Computed Effects of Substitutions in a Minibinder Against Peroxisomal Trans-2-Enoyl-CoA Reductase

The target is peroxisomal trans-2-enoyl-CoA reductase, an enzyme that reduces the double bond of enoyl-CoA substrates. The site poses a mixed chemical problem. Helices offer an apolar surface of alanine, leucine and isoleucine, a strand offers backbone groups that need hydrogen-bonding partners, and several arginines bring positive charge close to both. A binder has to cover the first, pair with the second and accommodate the third. The structures here are computed models, and binding effects are inferred from them, not measured; whether any design really binds is unknown.

Target sequence: MLTNCSPASVADAVPDTLVAYMIARRANHLRVQASAISWGARGARVNSISPGIIVTPLAKHELDSEIGDIYRAMVEASPTKRMAPPEEIAVAASFLLGADAGFITGSDLLIDGGVIAAMRAGKLQTPG

Starting binder, a minibinder of 64 residues: MKKKKYMIIFEFEGDDEEEELPYEFEISEDELRKLIAKLITMFFSKHGGFDFSINVFDLPEDDE

Here is the predicted structure of the unmutated complex.
């Protein structure tokens, strides 16, 4: 449902949300590196996953609200042009936990369909 | 298939966030994919699609 919002009002909200998202993703790399050192001393491997927009009943409902414009802009800017189901995150988590990932620790795996890359390349489109 | 210990922590981004309790489990690698799919699907059914991270831990065995 369109809630009647001026194009300027929607455009103003998108940059703030996207900046917060980019900052949060940058911080993940530093946190997981620190965790890898402390947990590695205890014999554990630790990695993080930074997901993009995941297809859930909540996300589908949010597409019909004001935040839906942000989701659509992120998807449109991305090279994959879609959101991901939870199963695609689960496959990556299973790999990181499994024996084939024994040399992987302290890493953050960004699984966002290329949204961050698109933002850095200046490909984000504003609604409107 | 030999069982191993694992842990998963879901972390929210933000100033005043509460960390979900760790999900710890001991399971074979063959069953790991099914359990992980259930946990991640359950988490996303409660929360939105971004602004958090998923920390996964391959834990050592307890005995000596």
């Amino acid at each position: 449902m369109l809630t009647n919002c001026s194009p300027a009002s929607v455009a103003d909200a998108v940059p703030d949300t996207l900046v917060a998202y980019m900052i949060a993703r940058r911080a993940n790399h530093l946190r997981v590196q620190a965790s890898a050192i402390s947990w590695g001393a205890r014999g554990a491997r630790v990695n993080s996953i930074s997901p993009g927009i995941i297809v859930t009943p909540l996300a589908k409902h949010e597409l019909d609200s004001e935040i839906g414009d942000i989701y659509r802009a992120m998807v449109e800017a991305s090279p994959t042009k879609r959101m991901a189901p939870p199963e695609e995150i689960a496959v990556a988590a299973s790999f990181l936990l499994g024996a084939d990932a024994g040399f992987i620790t302290g890493s953050d795996l960004l699984i966002d369909g290329g949204v961050i890359a698109a933002m850095r390349a200046g490909k984000l489109q504003t609604p409107g | 298939m030999k069982k191993k210990k694992y842990m998963i922590i879901f972390e929210f981004e933000g100033d005043d966030e509460e960390e979900e309790l760790p999900y710890e489990f001991e399971i074979s690698e063959d069953e790991l994919r099914k359990l992980i799919a259930k946990l991640i699907t359950m988490f996303f059914s409660k929360h939105g699609g971004f602004d958090f991270s998923i920390n996964v831990f391959d834990l050592p065995e307890d005995d000596e």

In the starting model, binder helix 1 lies against target residues S94, L97, A90 and I89 through L32, R33, I36, I40 and F44. Binder strand 3 pairs its backbone with target R45, N47 and I49 through D58, V56 and I54. Binder M7, F57 and L59 surround target W39, and F50 sits in a loop near target Y21 and Y71.

Trial 1 scores the I40N + F57H variant against the starting design; the predicted effect is strongly detrimental. On helix 1, I40 packs on target I89 and A90, whereas N40 makes only weak contact with I54, P86 and I89. On strand 3, H57 keeps the contacts of F57 with W39 and V46. The polar asparagine probably suits this apolar patch poorly, but the pair does not separate the two effects. The starting design remains the running best.

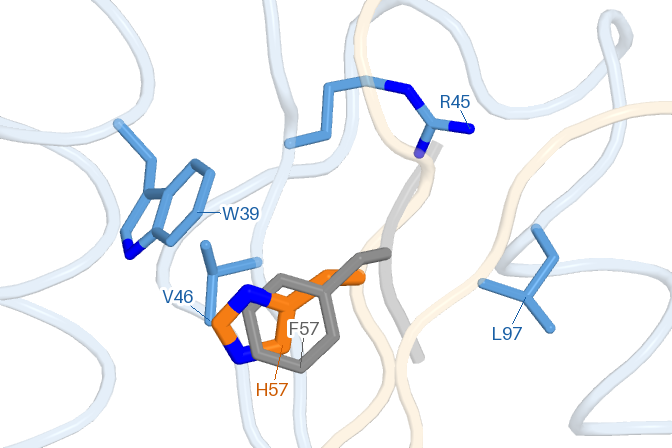
Close-up of F57H, with the old side chain gray, the new one orange and target residues W39, R45, V46 and L97 blue. Dashes in these pictures mark polar contacts in a single prediction; the text goes by what most predictions agree on, which may be fewer bonds.

Trial 2 records D58A on strand 3. Predicted outcome: a gain of affinity. D58 forms a salt bridge with target R45, and A58 gives it up. The backbone hydrogen bond to R45 survives, however, and the alanine packs on both R45 and L97. A small apolar side chain probably suits L97 better than a charged one, enough to offset the lost salt bridge. D58A is carried forward.

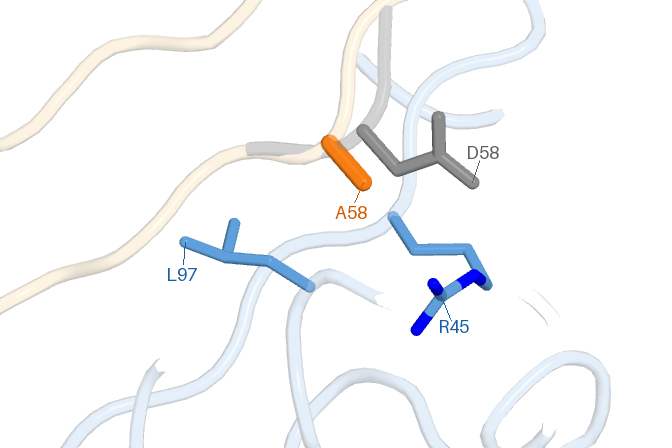
Close-up of D58A, with target residues R45 and L97.

Trial 3 combines E11Q + L32Y + A37K + G48N, and basically pushes predicted binding nowhere. Q11 still packs on target N28. Y32 adds hydrogen bonds to the backbone of S94 and G98 while staying on L97. K37 exchanges E87 for A90, and N48, in a loop, gains a hydrogen bond to the backbone of I54 and packs on Y71. Elsewhere, R33 loses V91 and I36 loses A93. The contacts do not show why the new hydrogen bonds bring no net gain. The running best stays as it is.

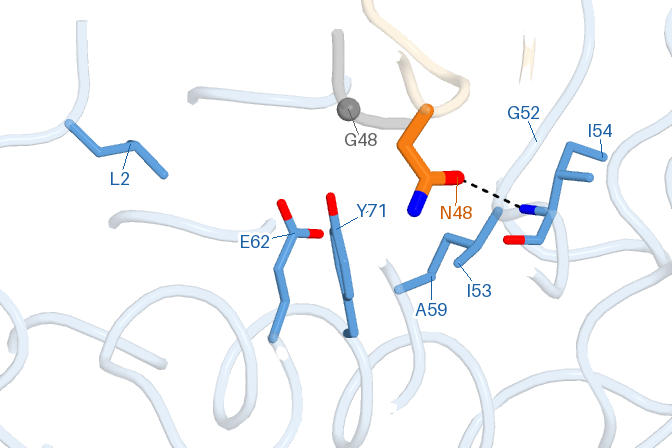
Close-up of G48N, with target residues L2, G52, I53, I54, A59, E62 and Y71.

Trial 4 places a tyrosine on strand 3. For the S53Y variant, the predicted strength of binding persists, about equal to that of the running best. S53 packs only on target N28; Y53 reaches Y21, A24, R25 and S50 as well, and hydrogen-bonds to the backbone of Y21 and R25. This much larger contact surface earns no computed advantage, and the contacts alone do not say why. S53 is kept.

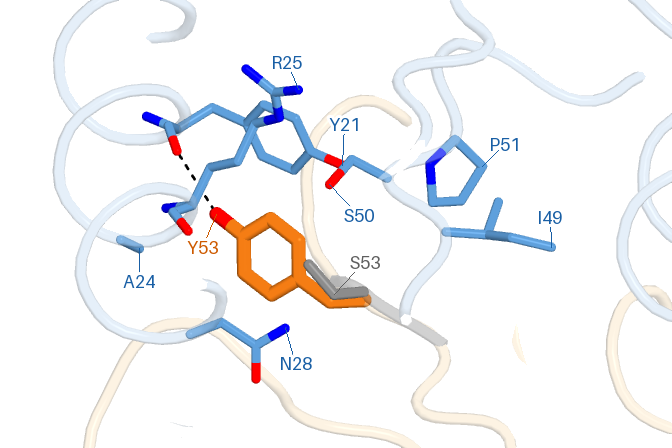
Close-up of S53Y, with target residues Y21, A24, R25, N28, I49, S50 and P51.

Trial 5 tests S45E at the end of helix 1. The substitution renders the binder neither more nor less potent in the prediction. S45 has only weak contact with target L58, and E45 packs on it. S53 also gains a hydrogen bond to N28, while F50 loses I116 and F52 loses its backbone hydrogen bond to Y21. A charged side chain against a leucine is an unremarkable match, which may be why little changes. S45 is kept.

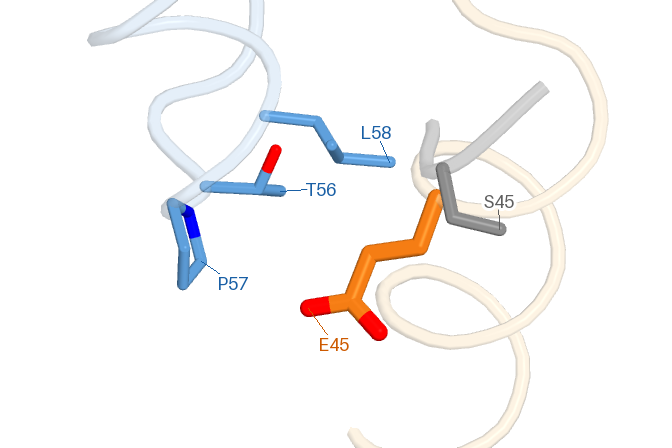
Close-up of S45E, with target residues T56, P57 and L58.

Trial 6 scores the F50R + I54N variant; the predicted effect is strongly detrimental. In the running best, F50 nestles among target residues that include L18, Y21, I53 and M74, and I54 pairs its backbone with I49. The variant's modelled placement is too uncertain for either new side chain's contacts to be read. Both substitutions exchange an apolar side chain for a polar or charged one, a likely handicap, but which matters more is unresolved. Neither is carried forward.

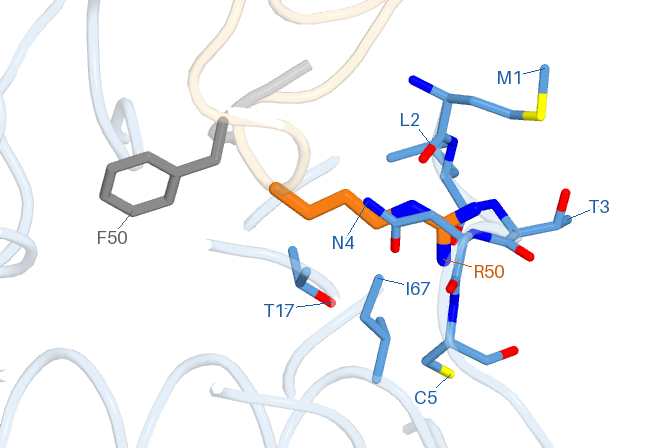
Close-up of F50R, the variant laid onto the earlier design's pose, with target residues M1, L2, T3, N4, C5, T17 and I67.

Trial 7 records F50R + F57I. Predicted outcome: a gain of affinity. R50 has no lasting contact with the target, so everything F50 touched is given up. I57 keeps the contacts of F57 with W39 and V46. I8 and I36 now pack on L97 and F44 on P86, while R33 loses V91 and I36 loses A93. An aliphatic side chain evidently can serve beside W39, but the gain cannot be assigned to either substitution. Both are carried forward.

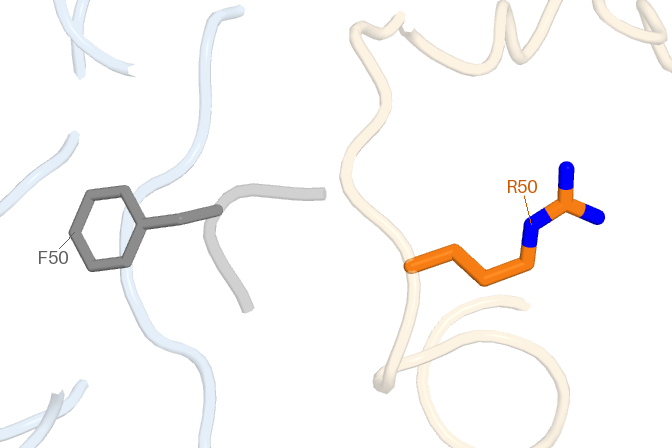
Close-up of F50R, the old binder laid onto the new pose, with no target residue close enough to be drawn.

Trial 8 tests Y6M + L32K, which basically pushes predicted binding downward, and by a large margin. M6, on strand 1, still packs on target L97, as Y6 does. L32 packs on L97 from helix 1, but K32 has only loose contact with S94, L97 and G98. The hydrogen bond from E29 to the backbone of A99 also disappears. A charged lysine is probably a poor replacement for leucine against L97, though Y6M may contribute. The running best is unchanged.

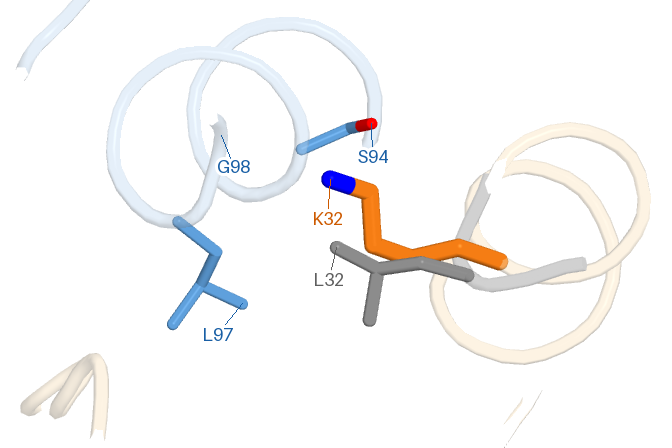
Close-up of L32K, with target residues S94, L97 and G98.

Trial 9 combines E13D + T41N + A58R + L59F. For this variant, the predicted strength of binding shrinks. D13 loses the weak contacts of E13 near A24, N28 and R31. N41 adds T56 to P86, and F59 adds A44 to W39. R58 gains a hydrogen bond to the backbone of L97 and packs on it, yet sits close to target R45. Repulsion between these like charges is a plausible cost, but the shared loss cannot be pinned on one residue. None of the four is kept.

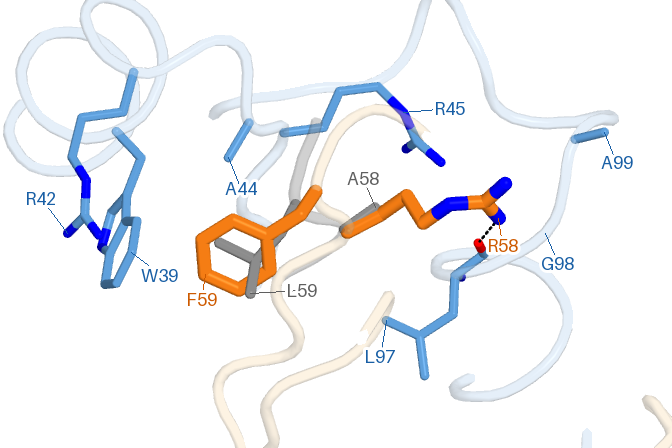
Close-up of A58R and L59F, with target residues W39, R42, A44, R45, L97, G98 and A99.

Trial 10 tests T41L + V56A, which renders the binder far less potent in the prediction. L41 gains contact with target T56 and keeps P86. On strand 3, A56 retains the backbone hydrogen bond to N47 and its packing on L97, but loses the side-chain packing of V56 on N47 and L96. Alanine is probably too small to fill this space, although T41L is not excluded as a cause. V56 and T41 stay.

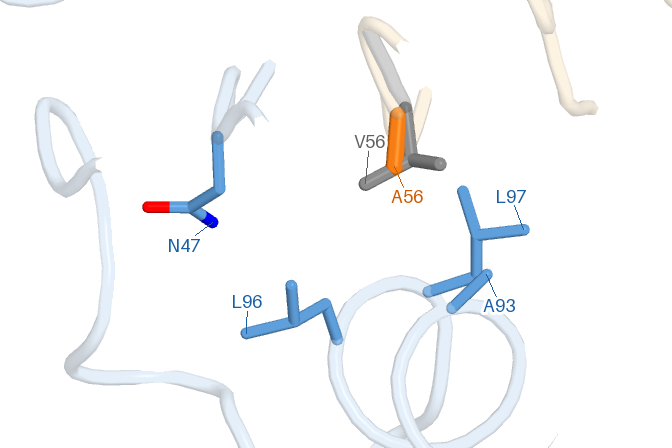
Close-up of V56A, with target residues N47, A93, L96 and L97.

Trial 11 scores the E29Y + F44V + S53H + I54L variant; the predicted effect is beneficial. E29 hydrogen-bonds to the backbone of A99; Y29 instead bonds to the backbone of S94 and packs on S94 and G98. V44 gives up P51, P86 and I89 but holds I54 and gains T56. H53 packs on R25 and N28 and hydrogen-bonds to N28 and S50, while L54 keeps the backbone pairing with I49. The added polar contacts of H53 may help, but the four effects are not separated. All four substitutions are carried forward.

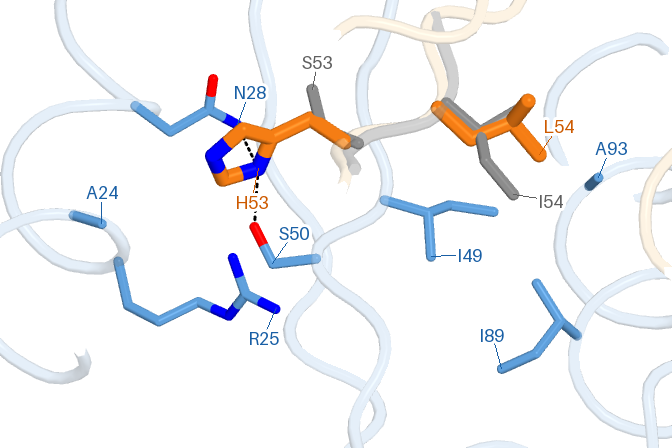
Close-up of S53H and I54L, with target residues A24, R25, N28, I49, S50, I89 and A93.

Trial 12 records Y6F + R33Q + I36Y + L59F. Predicted outcome: a large loss of affinity. In the running best, Y6 packs on L97, R33 on A90 and V91, I36 on A90 and A93, and L59 on W39. The variant's position on the target is not modelled with confidence, so its new contacts cannot be interpreted. The bulk of I36Y against small alanines is one possible cause among several. All four original residues remain.

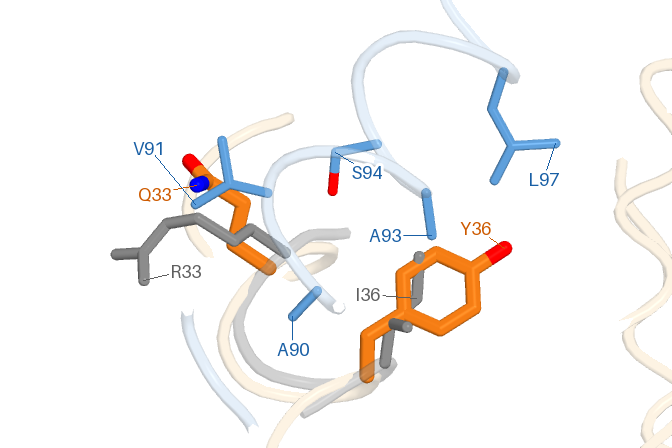
Close-up of I36Y and R33Q, with target residues A90, V91, A93, S94 and L97.

Trial 13 combines D16K + Y29E + R50P + V56L, which basically pushes predicted binding downward. K16, like D16, has no lasting contact with the target. E29 loses the hydrogen bond of Y29 to the backbone of S94 and touches its surroundings only lightly. P50 packs on I53 and Y71, where R50 does not engage. L56 keeps its pairing with N47 and adds I49 and A93. Losing the tyrosine's contacts may hurt, but this combination cannot show how much. The running best stands.

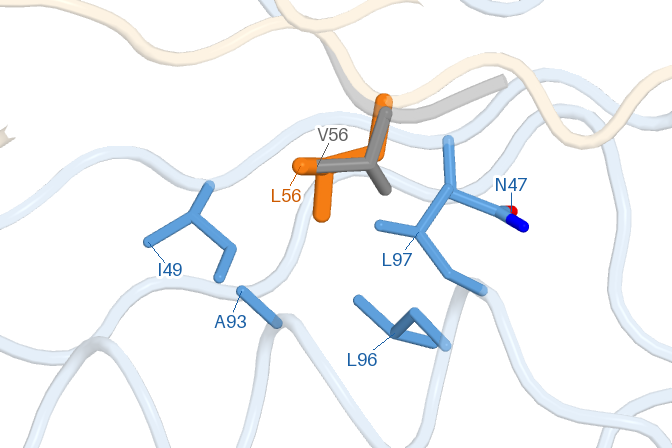
Close-up of V56L, with target residues N47, I49, A93, L96 and L97.

Trial 14 tests V56L alone. For this variant, the predicted strength of binding shrinks. L56 again keeps the backbone hydrogen bond to N47 and the packing on N47, L96 and L97, and again adds I49 and A93. More contact therefore does not mean better predicted binding here; the extra bulk of leucine probably fits less comfortably than valine. V56 is retained.

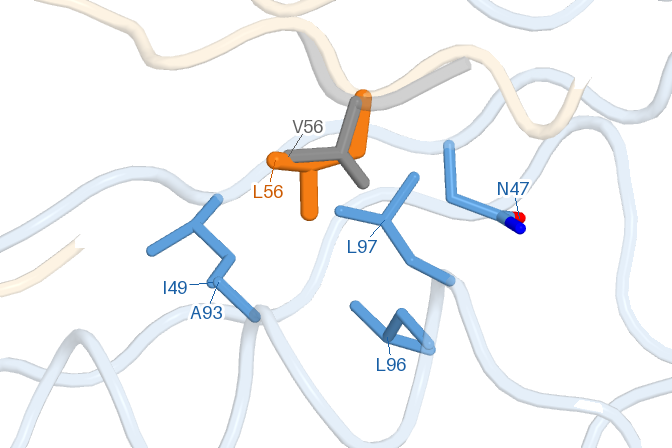
Close-up of V56L made alone, with target residues N47, I49, A93, L96 and L97.

Trial 15 tests L32F alone, which renders the binder far less potent in the prediction. F32 packs on the same S94 and L97 as L32. Around it, however, Y29 loses G98, I36 loses A93, and R33 loses its backbone hydrogen bond to S94. The larger ring probably disturbs its neighbors, and unlike the tyrosine of trial 3 it has no hydroxyl to offer hydrogen bonds in return. L32 is retained.

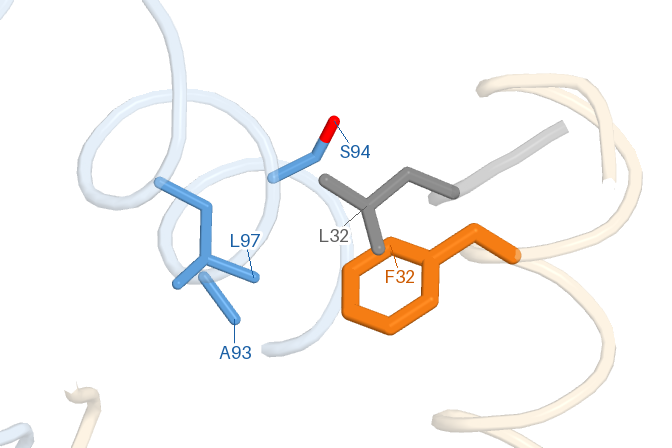
Close-up of L32F, with target residues A93, S94 and L97.

Trial 16 scores the A37I variant; the predicted effect is inconsequential. I37 keeps the contact of A37 with E87 and adds A90. R50 gains Y71 and S45 gains a hydrogen bond to T56, but R33 loses its backbone hydrogen bond to S94, and G49 exchanges those to E62 and Y71 for one to I54. These gains and losses may roughly cancel. A37 is kept.

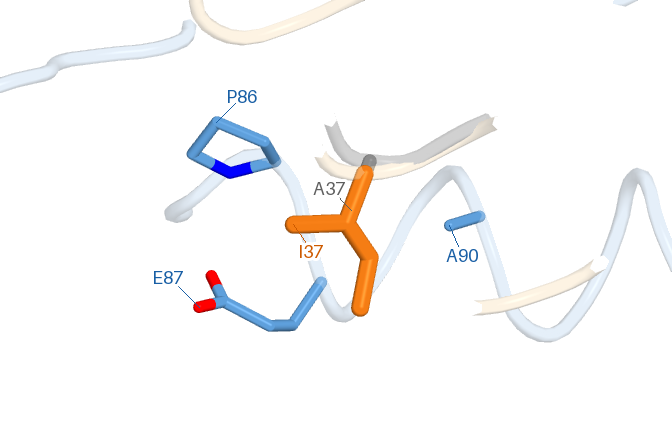
Close-up of A37I, with target residues P86, E87 and A90.

Trial 17 records M7L + A37G + H53L + L54V. Predicted outcome: a loss of affinity. L7 still packs on W39, and V54 still pairs its backbone with I49. G37 has only faint contact with P86 and A90. L53 keeps N28 but loses R25 and the hydrogen bonds of H53 to N28 and S50, while E13 gains a salt bridge with R25. Leucine cannot replace histidine's polar contacts, a likely part of the loss, though not an isolated one. None of the four is adopted.

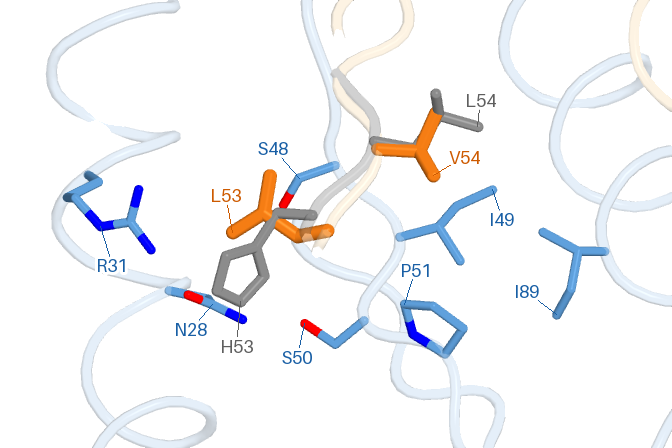
Close-up of H53L and L54V, with target residues N28, R31, S48, I49, S50, P51 and I89.

The overall best is the trial 11 design, predicted to be far better than the start. It carries E29Y, F44V, F50R, S53H, I54L, F57I and D58A.

Final binder sequence: MKKKKYMIIFEFEGDDEEEELPYEFEISYDELRKLIAKLITMFVSKHGGRDFHLNVIALPEDDE

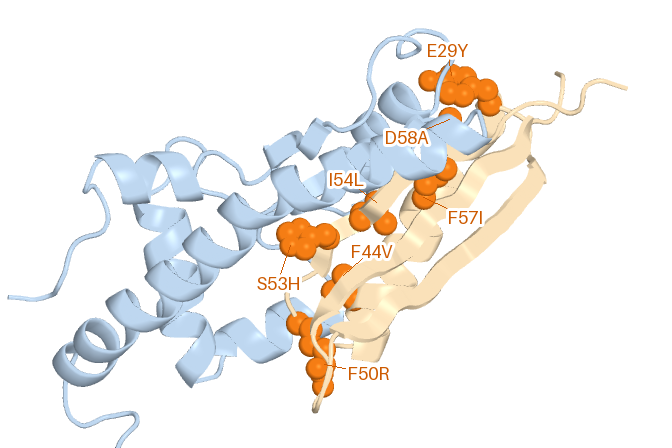
The whole final complex, with the target pale blue, the binder pale orange and the side chains that differ from the start shown as orange spheres.

Overall, the predictions favor a binder that covers the apolar helical surface and pairs with the target strand without crowding either. The clearest evidence comes from single substitutions. At position 58, beside target R45 and L97, a small uncharged alanine is favored over aspartate; arginine appears only in a losing combination. At position 56, valine is favored over the larger leucine, and the smaller alanine fares badly alongside T41L. At position 32, leucine is favored against L97: phenylalanine is strongly disfavored, lysine falls in a poor pair, and tyrosine is tolerated within a neutral group.

Other lessons are less certain. Position 54 seems to want an aliphatic side chain that preserves pairing with I49, and position 57 an apolar one beside W39. Asparagine at 40 and 54 occurs only in strongly disfavored pairs. Tyrosine at 29 and histidine at 53 belong to a favorable group, and combinations that remove them score worse, but neither is proven alone. Position 37 tolerates isoleucine, and position 45 tolerates glutamate. The predictions advise against placing charge on the apolar patch or positive charge near R45, and against adding bulk merely to gain contacts.